# Heavy and light chain substitutions in an Fv against a PIN domain protein

The starting design was an antibody Fv modelled against a PIN domain-containing protein from Alphaproteobacteria, which it met almost entirely through its heavy chain.

Target sequence: MIGLDTNLLVRYILDDDPHWSPIVTRFLDDNLSPERPGYINPVTLAELVWVLRRQPGYDRARLADVIDGLLVSDSLILGEADAVARALSGFRAGTAGFADHLIAELNQAAGAVRTVTLDRAAAKNPPFVPLSQEA

Starting design: VH: QVQLVQSGAEVKKPGASVKVSCKASGYLFTIFEIHWVRQAPGQGLEWMGRIIPVSGDTKYAPRLQDRVTMTRDTSTSTVYMELSSLRSEDTAVYYCARMPVNESTRQYWGQGTTVTVSS VL: DVVMTQSPLSLPVTLGQPASISCKSSQSLVNSEGRTKLNWFQQRPGQSPRRLIYEASNRDSGVPDRFSGSGSGTDFTLKISRVEAEDVGVYYCMQTFTEVYTFGQGTRLEIK

Predicted starting complex, target first:
Amino acid sequence: MIGLDTNLLVRYILDDDPHWSPIVTRFLDDNLSPERPGYINPVTLAELVWVLRRQPGYDRARLADVIDGLLVSDSLILGEADAVARALSGFRAGTAGFADHLIAELNQAAGAVRTVTLDRAAAKNPPFVPLSQEA
Amino acid sequence: QVQLVQSGAEVKKPGASVKVSCKASGYLFTIFEIHWVRQAPGQGLEWMGRIIPVSGDTKYAPRLQDRVTMTRDTSTSTVYMELSSLRSEDTAVYYCARMPVNESTRQYWGQGTTVTVSS
Amino acid sequence: DVVMTQSPLSLPVTLGQPASISCKSSQSLVNSEGRTKLNWFQQRPGQSPRRLIYEASNRDSGVPDRFSGSGSGTDFTLKISRVEAEDVGVYYCMQTFTEVYTFGQGTRLEIK
């Protein structure tokens, strides 16, 4: 199992660097398989989504498709995959950012009964609650 | 290396259906969308539609939407384009292509599949 | 659908001379991010199409610098500064502004 960092995934997905993108593409094709998967932890995934959302053409629907594609790939393992899948579902359905959904789902997976936020968009999506309701 | 390899040439009668395959290799199949483009003999290019492999979500050219179906099999990294109720004007070369939403990202094209519709 | 209209449809050119192909769209191709969603393709005889230019003016990787794209809004131009024998083929503009992509009719470039 091989850990994958954000920069490698960015070069791969954007295929935008004439030197590194072909090298990364070949590396992943040669080294990743169901028997020897790549590993993407939740921090890397959140950072990847943050980088991609700044790129032309990556709206909410397209970001969600990338996350979904990574989740279902038999050559990858995503850390906290169940929490990621629930965060993806909330991200598609709502208006809050992916990282916000991921924070809430990781908190819930750790036993948190709610996630308190100052973010009005996030507060519309369970398990988020606004600070005013917590008081 | 990224490759899209299409199924072989087809000869069909009017009214039949054709299903062309496009097998992807050299990349993670589920994270890039695949488009289909056709070209009748001596004619220009016509965009037919696209499929998002992870979800199977599709968008079709309105002119073809009643007759075209695009599907995929993630276990074999293959997309399919099926065109029903074939007419002689559907005689064309059919291409699959990886056309990412960020246009600075490279495109990759299949070799094309010739479909001939004749009585 | 966005209608893409190319001119000329046939373009005989002398080797070493410039060539220019026009493409007009039925609506502006500038999106909310200020990006112009116009592409140019080359199709050499017997080959699959190859993208040359994206976002009106950016050359794709490996495309010679004798190819340049310009224009904005609805009027676009592909220029070849010095035509070479390998440039024979058909050139297409294509818009990606809408979810339904559309091509121009094509311009056949020939050496006279």
């Amino acid at each position: 199992m091989i850990g994958l960092d954000t920069n490698l995934l960015v070069r791969y997905i954007l295929d935008d660097d004439p030197h590194w993108s072909p090298i990364v593409t070949r590396f992943l094709d040669d080294n990743l398989s169901p028997e020897r998967p790549g590993y993407i932890n939740p921090v890397t995934l959140a950072e990847l989504v943050w980088v991609l959302r700044r790129q032309p053409g990556y709206d909410r629907a397209r970001l969600a498709d990338v996350i979904d594609g990574l989740l279902v790939s038999d050559s990858l393992i995503l850390g906290e995959a169940d929490a990621v899948a629930r965060a993806l579902s909330g991200f598609r359905a709502g208006t809050a950012g992916f990282a916000d959904h991921l924070i809430a789902e990781l908190n819930q997976a750790a036993g948190a009964v709610r996630t308190v936020t100052l973010d009005r968009a996030a507060a519309k999506n369970p398990p988020f609650v606004p600070l005013s309701q917590e008081a | 290396q990224v490759q899209l390899v299409q199924s072989g040439a087809e000869v069909k009668k009017p009214g039949a259906s054709v299903k062309v395959s496009c097998k992807a290799s050299g990349y993670l199949f589920t994270i890039f969308e695949i488009h289909w483009v056709r070209q009748a003999p001596g004619q220009g290019l016509e965009w037919m539609g696209r499929i998002i492999p992870v979800s199977g979500d599709t968008k079709y050219a309105p002119r073809l939407q009643d007759r075209v179906t695009m599907t995929r099999d993630t276990s074999t990294s293959t997309v399919y384009m099926e065109l029903s109720s074939l007419r002689s004007e559907d005689t064309a070369v059919y291409y699959c292509a990886r056309m990412p939403v960020n246009e600075s990202t490279r495109q990759y094209w299949g070799q094309g599949t010739t479909v001939t519709v004749s009585s | 659908d966005v209608v893409m209209t190319q001119s000329p449809l046939s373009l005989p050119v002398t080797l070493g001379q410039p060539a220019s192909i026009s493409c007009k769209s039925s609506q502006s191709l500038v999106n909310s991010e200020g990006r112009t969603k116009l592409n140019w393709f080359q199709q050499r005889p017997g080959q699959s199409p190859r993208r040359l230019i994206y976002e009106a003016s950016n050359r794709d990787s490996g495309v010679p610098d004798r190819f340049s794209g310009s224009g904005s809004g609805t009027d676009f131009t592909l220029k070849i500064s010095r035509v070479e024998a390998e440039d024979v083929g058909v050139y297409y503009c294509m818009q990606t502004f809408t979810e339904v992509y559309t091509f121009g009719q094509g311009t056949r470039l020939e050496i006279k």

Numbering runs sequentially along each chain. Heavy CDR1 lay across target Y12, I13, G69 and L70, heavy CDR2 sat by target D65, and heavy CDR3 reached the target loops around D15 and Y58. All structures and binding effects here were computed and would need testing at the bench. Each round started from the best design so far, called the parent.

## Round 1: heavy R to N at position 106, light E to V at position 33

With heavy N106 and light V33, predicted binding was weaker. Heavy R106 had formed a salt bridge with target D15, whereas asparagine made neutral hydrogen bonds there. Light E33 had only grazed the target, so the lost charge pair seemed the likelier cause, though neither substitution was tested alone.

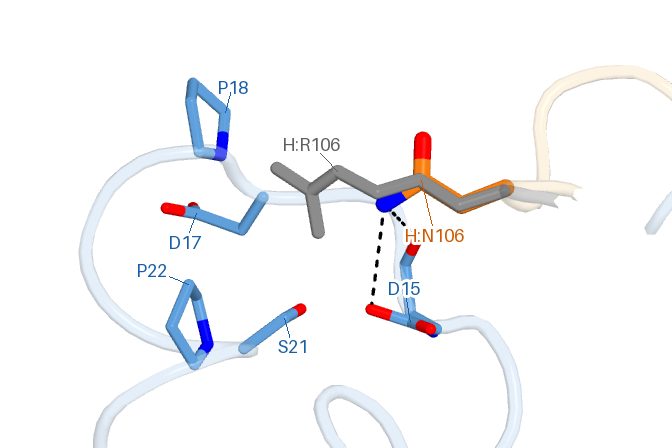
Heavy R (gray) to N (orange) at position 106, with target D15, P18 and P22 in blue. In every panel, a dashed line is a polar contact in that particular model; a bond that most other predictions lack is treated as absent in the text.

## Round 2: heavy I to M at position 31

Methionine at heavy 31 left predicted affinity about unchanged, and the parent stayed. It kept target I13, G69 and L70 while trading Y12 for V66, apparently an even exchange of nonpolar contacts.

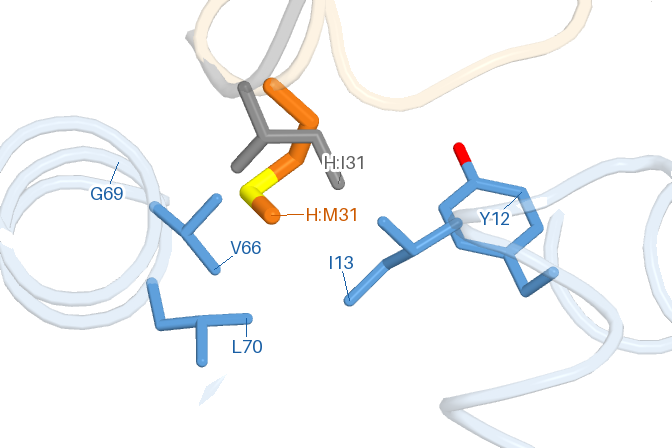
Heavy I to M at position 31, with target Y12, I13 and V66.

## Round 3: heavy L to A at position 28

Alanine at heavy 28 was predicted to bind far worse. Leucine had rested against target Y12 and L76, its backbone hydrogen-bonding to Y12. The variant could not be placed reliably, but a methyl group was probably too small to fill that space.

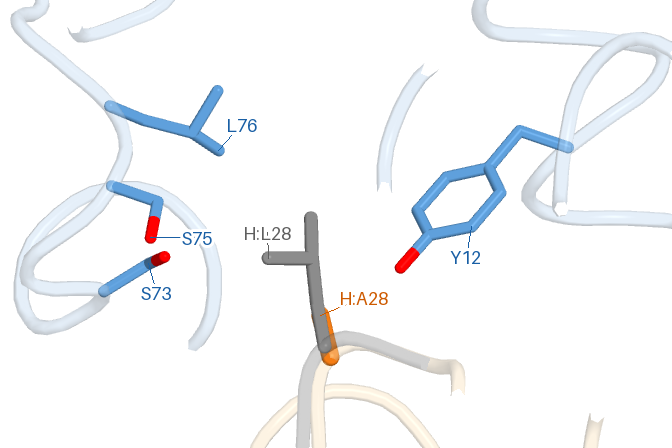
Heavy L to A at position 28, with target Y12 and L76.

## Round 4: heavy T to N at position 30, R to T at position 106

Heavy N30 with heavy T106 made a poorer predicted binder. Asparagine stayed against target G69 and V72 but lost threonine's hydrogen bond to the G69 backbone. Heavy T106 bonded to the backbone of target D15 without pairing with its charge. Either loss could have mattered.

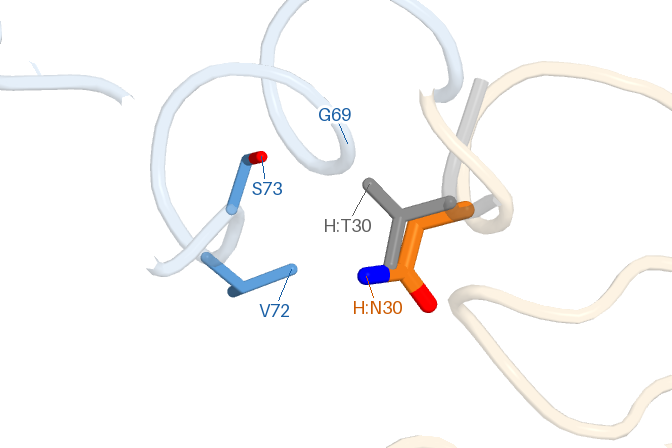
Heavy T to N at position 30, with target G69 and V72.

## Round 5: heavy I to V at position 31, I to R at position 52

Predicted affinity decreased sharply with heavy V31 and R52, and no dependable pose emerged. Valine may have underfilled the patch around target I13 and L70. Arginine, replacing an isoleucine that lay against target D65, may have been crowded or repelled by target R62.

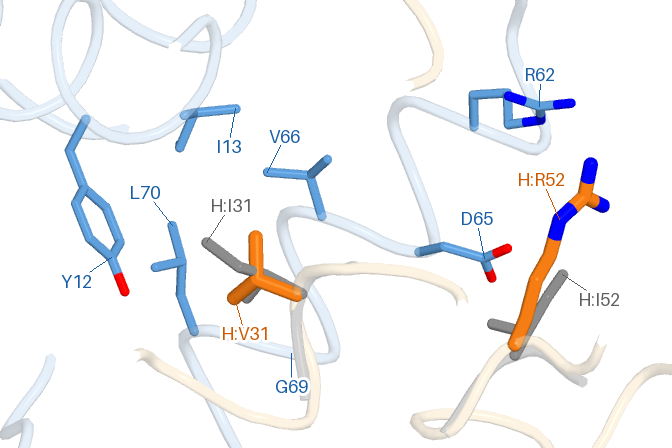
Heavy I to V at position 31 and I to R at position 52, with target I13, R62 and D65.

## Round 6: heavy Y to D at position 27

Aspartate at heavy 27 was computed to be unfavorable. It replaced tyrosine's contact with target Y12 by a hydrogen bond to target S73. Heavy L28 also lost target L76, and heavy T30 lost target G69, suggesting a loop shift that new contacts with target V66 and L70 did not repay.

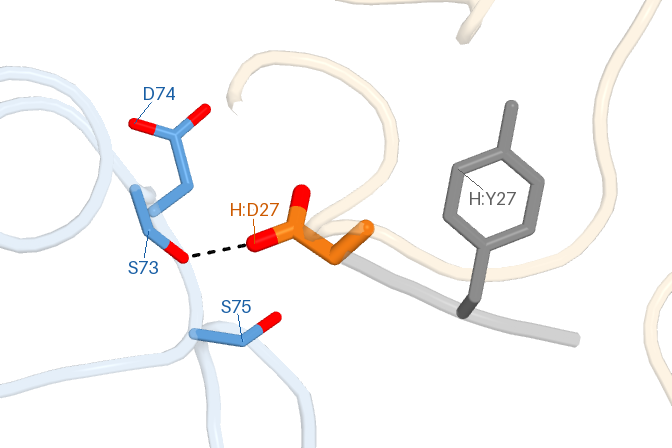
Heavy Y to D at position 27 near target S73, with the old binder overlaid on the new pose.

## Round 7: heavy I to W at position 52

Tryptophan at heavy 52 decreased predicted affinity. It kept isoleucine's contact with target D65 and reached target R62, but the salt bridge from heavy E33 to that arginine disappeared, as did heavy L28's contact with target L76. The bulky ring probably disturbed its neighbors.

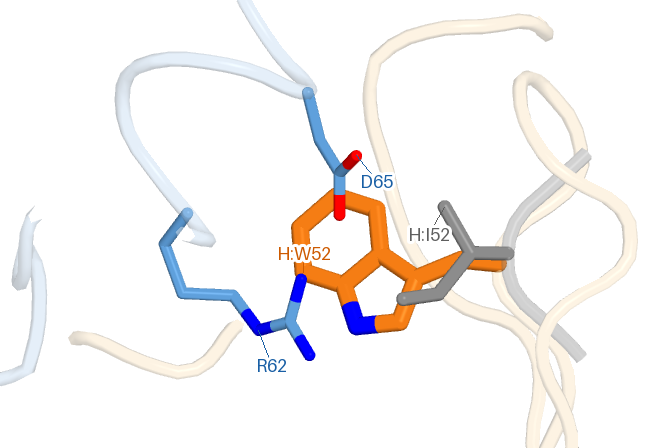
Heavy I to W at position 52, with target R62 and D65.

## Round 8: heavy F to Y at position 32, V to I at position 101

The variant carrying heavy Y32 and I101 was predicted to bind worse. Tyrosine gained a hydrogen bond to the target I13 backbone, but heavy positions 27, 31 and 32 all lost target Y12. Heavy I101 lacked valine's contact with target Y58. Either enlargement could have upset the fit.

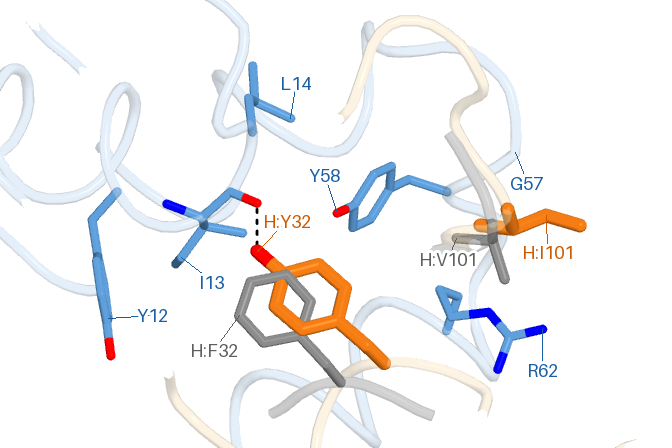
Heavy F to Y at position 32 and V to I at position 101, with target Y12, I13 and Y58.

## Round 9: heavy N to T at position 102

Threonine at heavy 102 was computed to be roughly neutral and was not kept. Like asparagine, it hydrogen-bonded to the target P56 backbone and touched target Y58, so either small polar residue seemed adequate.

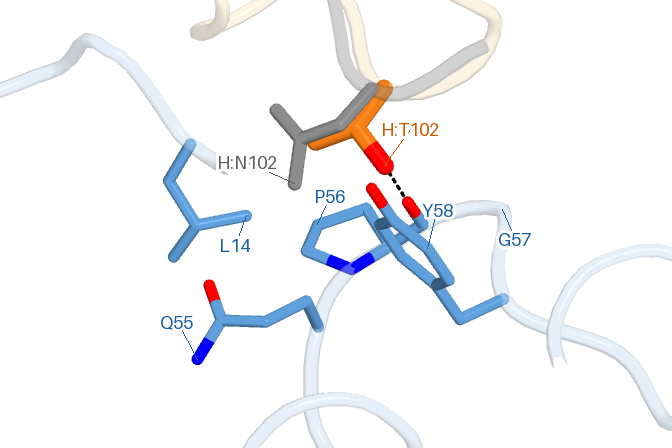
Heavy N to T at position 102, with target P56 and Y58.

## Round 10: heavy L to I at position 28

Isoleucine at heavy 28 gave a better predicted binder, which became the parent. It retained leucine's backbone hydrogen bond to target Y12 and its packing against Y12 and L76, while heavy Y27 lost touch with target Y12. These contacts did not explain the gain.

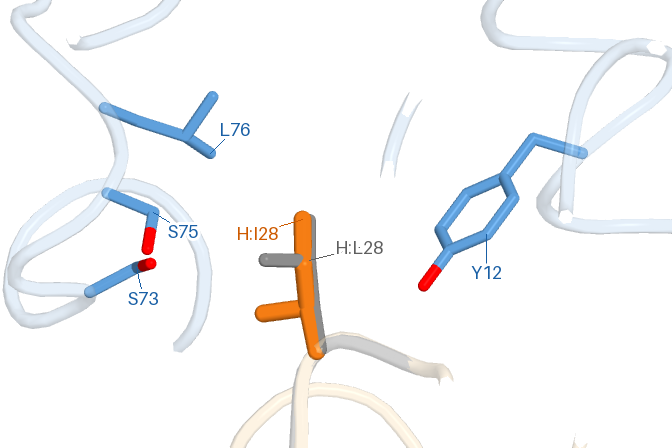
Heavy L to I at position 28, with target Y12 and L76.

## Round 11: heavy I to L at position 31

Predicted affinity increased with leucine at heavy 31, and it was carried forward. It kept target Y12, G69 and L70 and added V66, while heavy R50 no longer sat near the like-charged target R62. Neither difference persisted in later models, so leucine's shape may simply have suited this helical surface.

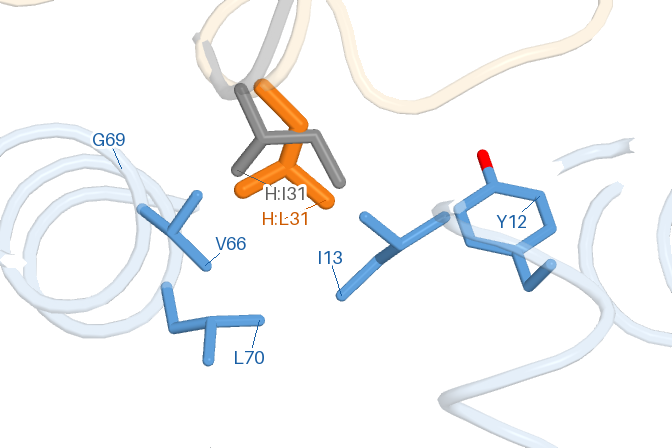
Heavy I to L at position 31, with target Y12, V66 and L70.

## Round 12: heavy P to G at position 100, T to A at position 105

Together, heavy G100 and A105 were computed to be favorable, and both joined the parent. Heavy 100 made no lasting contact before or after. Alanine gave up threonine's hydrogen bond to the target L14 backbone, but heavy N102 took it over. Heavy F32 also picked up target Y12, and heavy V101 target Y58. The loop may have resettled, through either substitution or both.

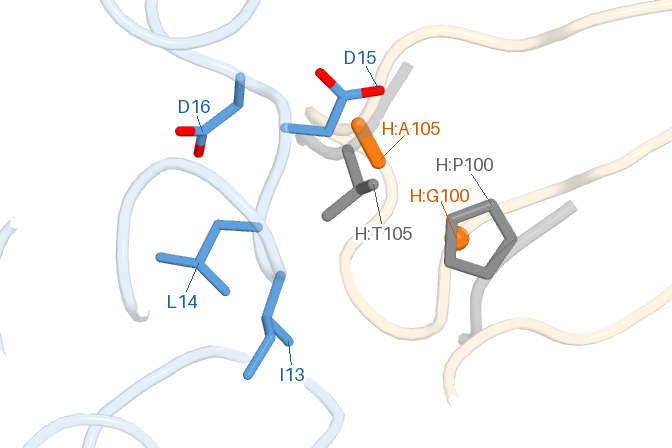
Heavy P to G at position 100 and T to A at position 105, with target L14, D15 and D16.

## Round 13: heavy R to F at position 98, A to P at position 105

Predicted binding was far weaker with heavy F98 and P105, and the pose was uncertain. Phenylalanine could not replace heavy R98's salt bridge to target D15. Proline, where alanine had only brushed the target, might also have strained the loop.

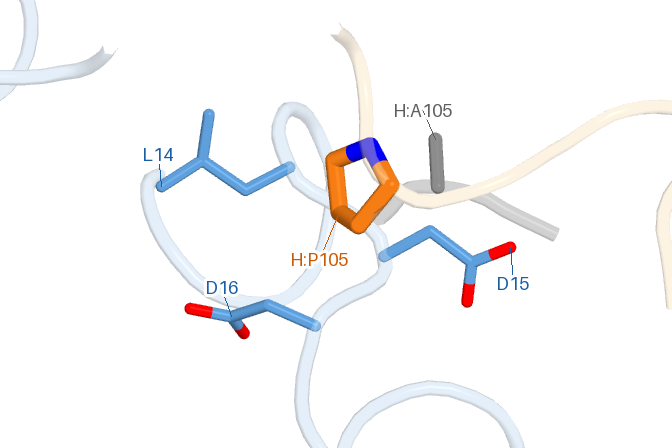
Heavy A to P at position 105, with target L14, D15 and D16.

## Round 14: heavy A to R at position 105, R to F at position 106

Combining heavy R105 and F106 produced a poorer predicted binder. The new arginine hydrogen-bonded to target Y58 and the I13 backbone, while phenylalanine lay along target D15 to P18. These gains apparently did not offset losing heavy R106's salt bridge to target D15, heavy N102's hold on target L14 and heavy V101's on target Y58.

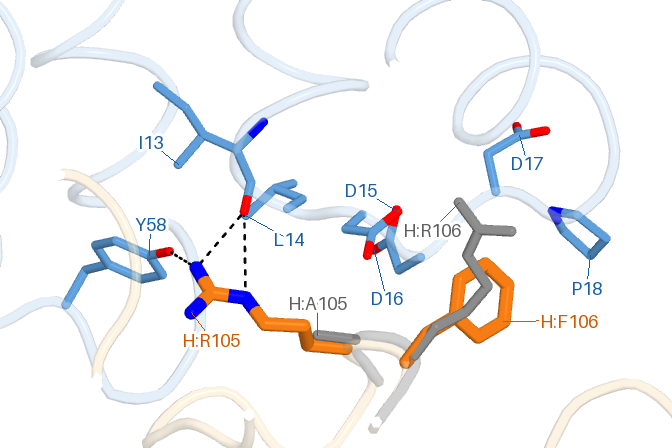
Heavy A to R at position 105 and R to F at position 106, with target I13, D15 and Y58.

## Round 15: heavy I to L at position 28, L to M at position 31

Heavy L28 with heavy M31 was predicted to bind worse. Contacts at heavy 28 were unchanged, methionine exchanged target Y12 for I13 and V66, and heavy S104 lost its hydrogen bond to target D16. The result agreed with the earlier single substitutions at both positions.

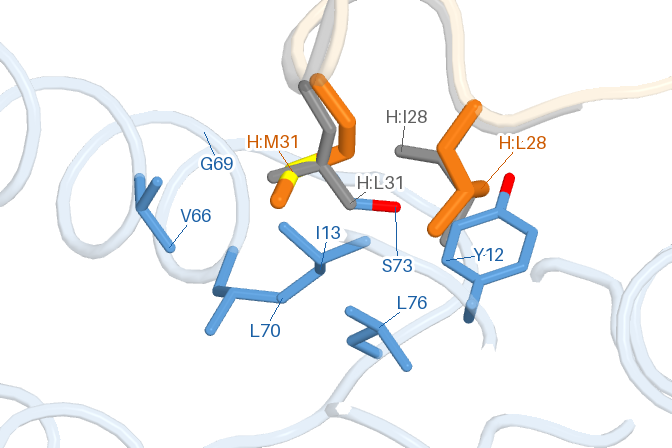
Heavy I to L at position 28 and L to M at position 31, with target Y12, V66 and L76.

## Round 16: heavy L to N at position 31, I to L at position 52

The pairing of heavy N31 and L52 was computed to be strongly unfavorable. Asparagine kept only target G69, losing Y12 and L70, and heavy N102 let go of target L14. Heavy L52 leaned on target D65, which isoleucine had only skimmed. A polar amide on a hydrophobic patch seemed the likelier problem, although it was not isolated.

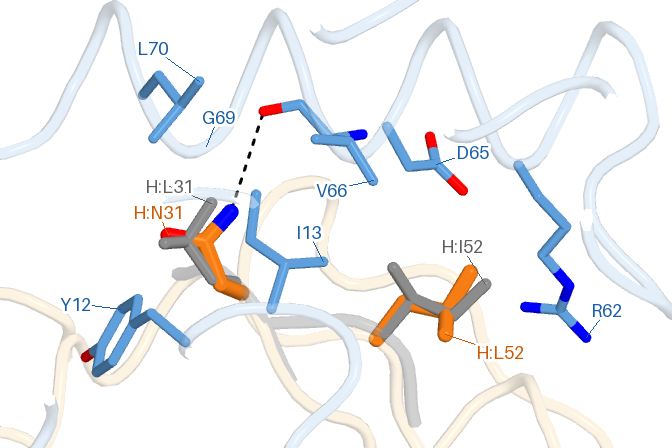
Heavy L to N at position 31 and I to L at position 52, with target Y12, D65 and L70.

## The final design and what the target favored

The best design came from round 12. It carried heavy I28, L31, G100 and A105 and was predicted to bind far better than the start.

Final design: VH: QVQLVQSGAEVKKPGASVKVSCKASGYIFTLFEIHWVRQAPGQGLEWMGRIIPVSGDTKYAPRLQDRVTMTRDTSTSTVYMELSSLRSEDTAVYYCARMGVNESARQYWGQGTTVTVSS VL: DVVMTQSPLSLPVTLGQPASISCKSSQSLVNSEGRTKLNWFQQRPGQSPRRLIYEASNRDSGVPDRFSGSGSGTDFTLKISRVEAEDVGVYYCMQTFTEVYTFGQGTRLEIK

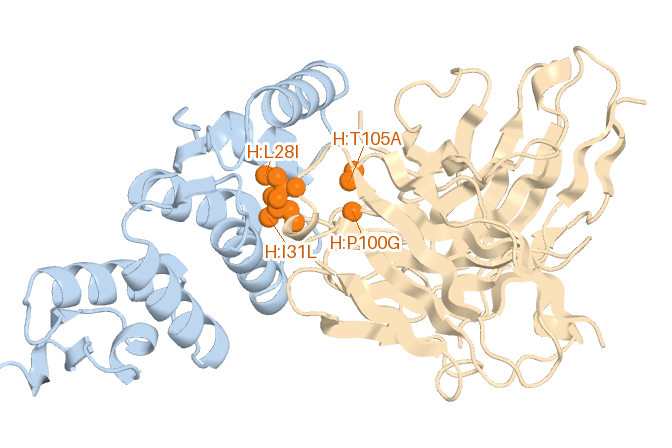
The final complex, with the target pale blue, the binder pale orange and side chains differing from the start as orange spheres.

Around target Y12, L70 and L76, the predictions favored closely fitting hydrophobic side chains: isoleucine at heavy 28, leucine at heavy 31 and probably phenylalanine at heavy 32, with heavy T30 bonding to the target G69 backbone. They also favored designs that kept the salt bridges from heavy R98 and R106 to target D15 and from heavy E33 to target R62. In heavy CDR3, small residues at 100 and 105 did well together, and either asparagine or threonine served at 102.

The predictions argued against alanine at heavy 28, aspartate at heavy 27 and tryptophan at heavy 52. From paired substitutions only, they also discouraged a polar residue at heavy 31 and removing either arginine facing target D15.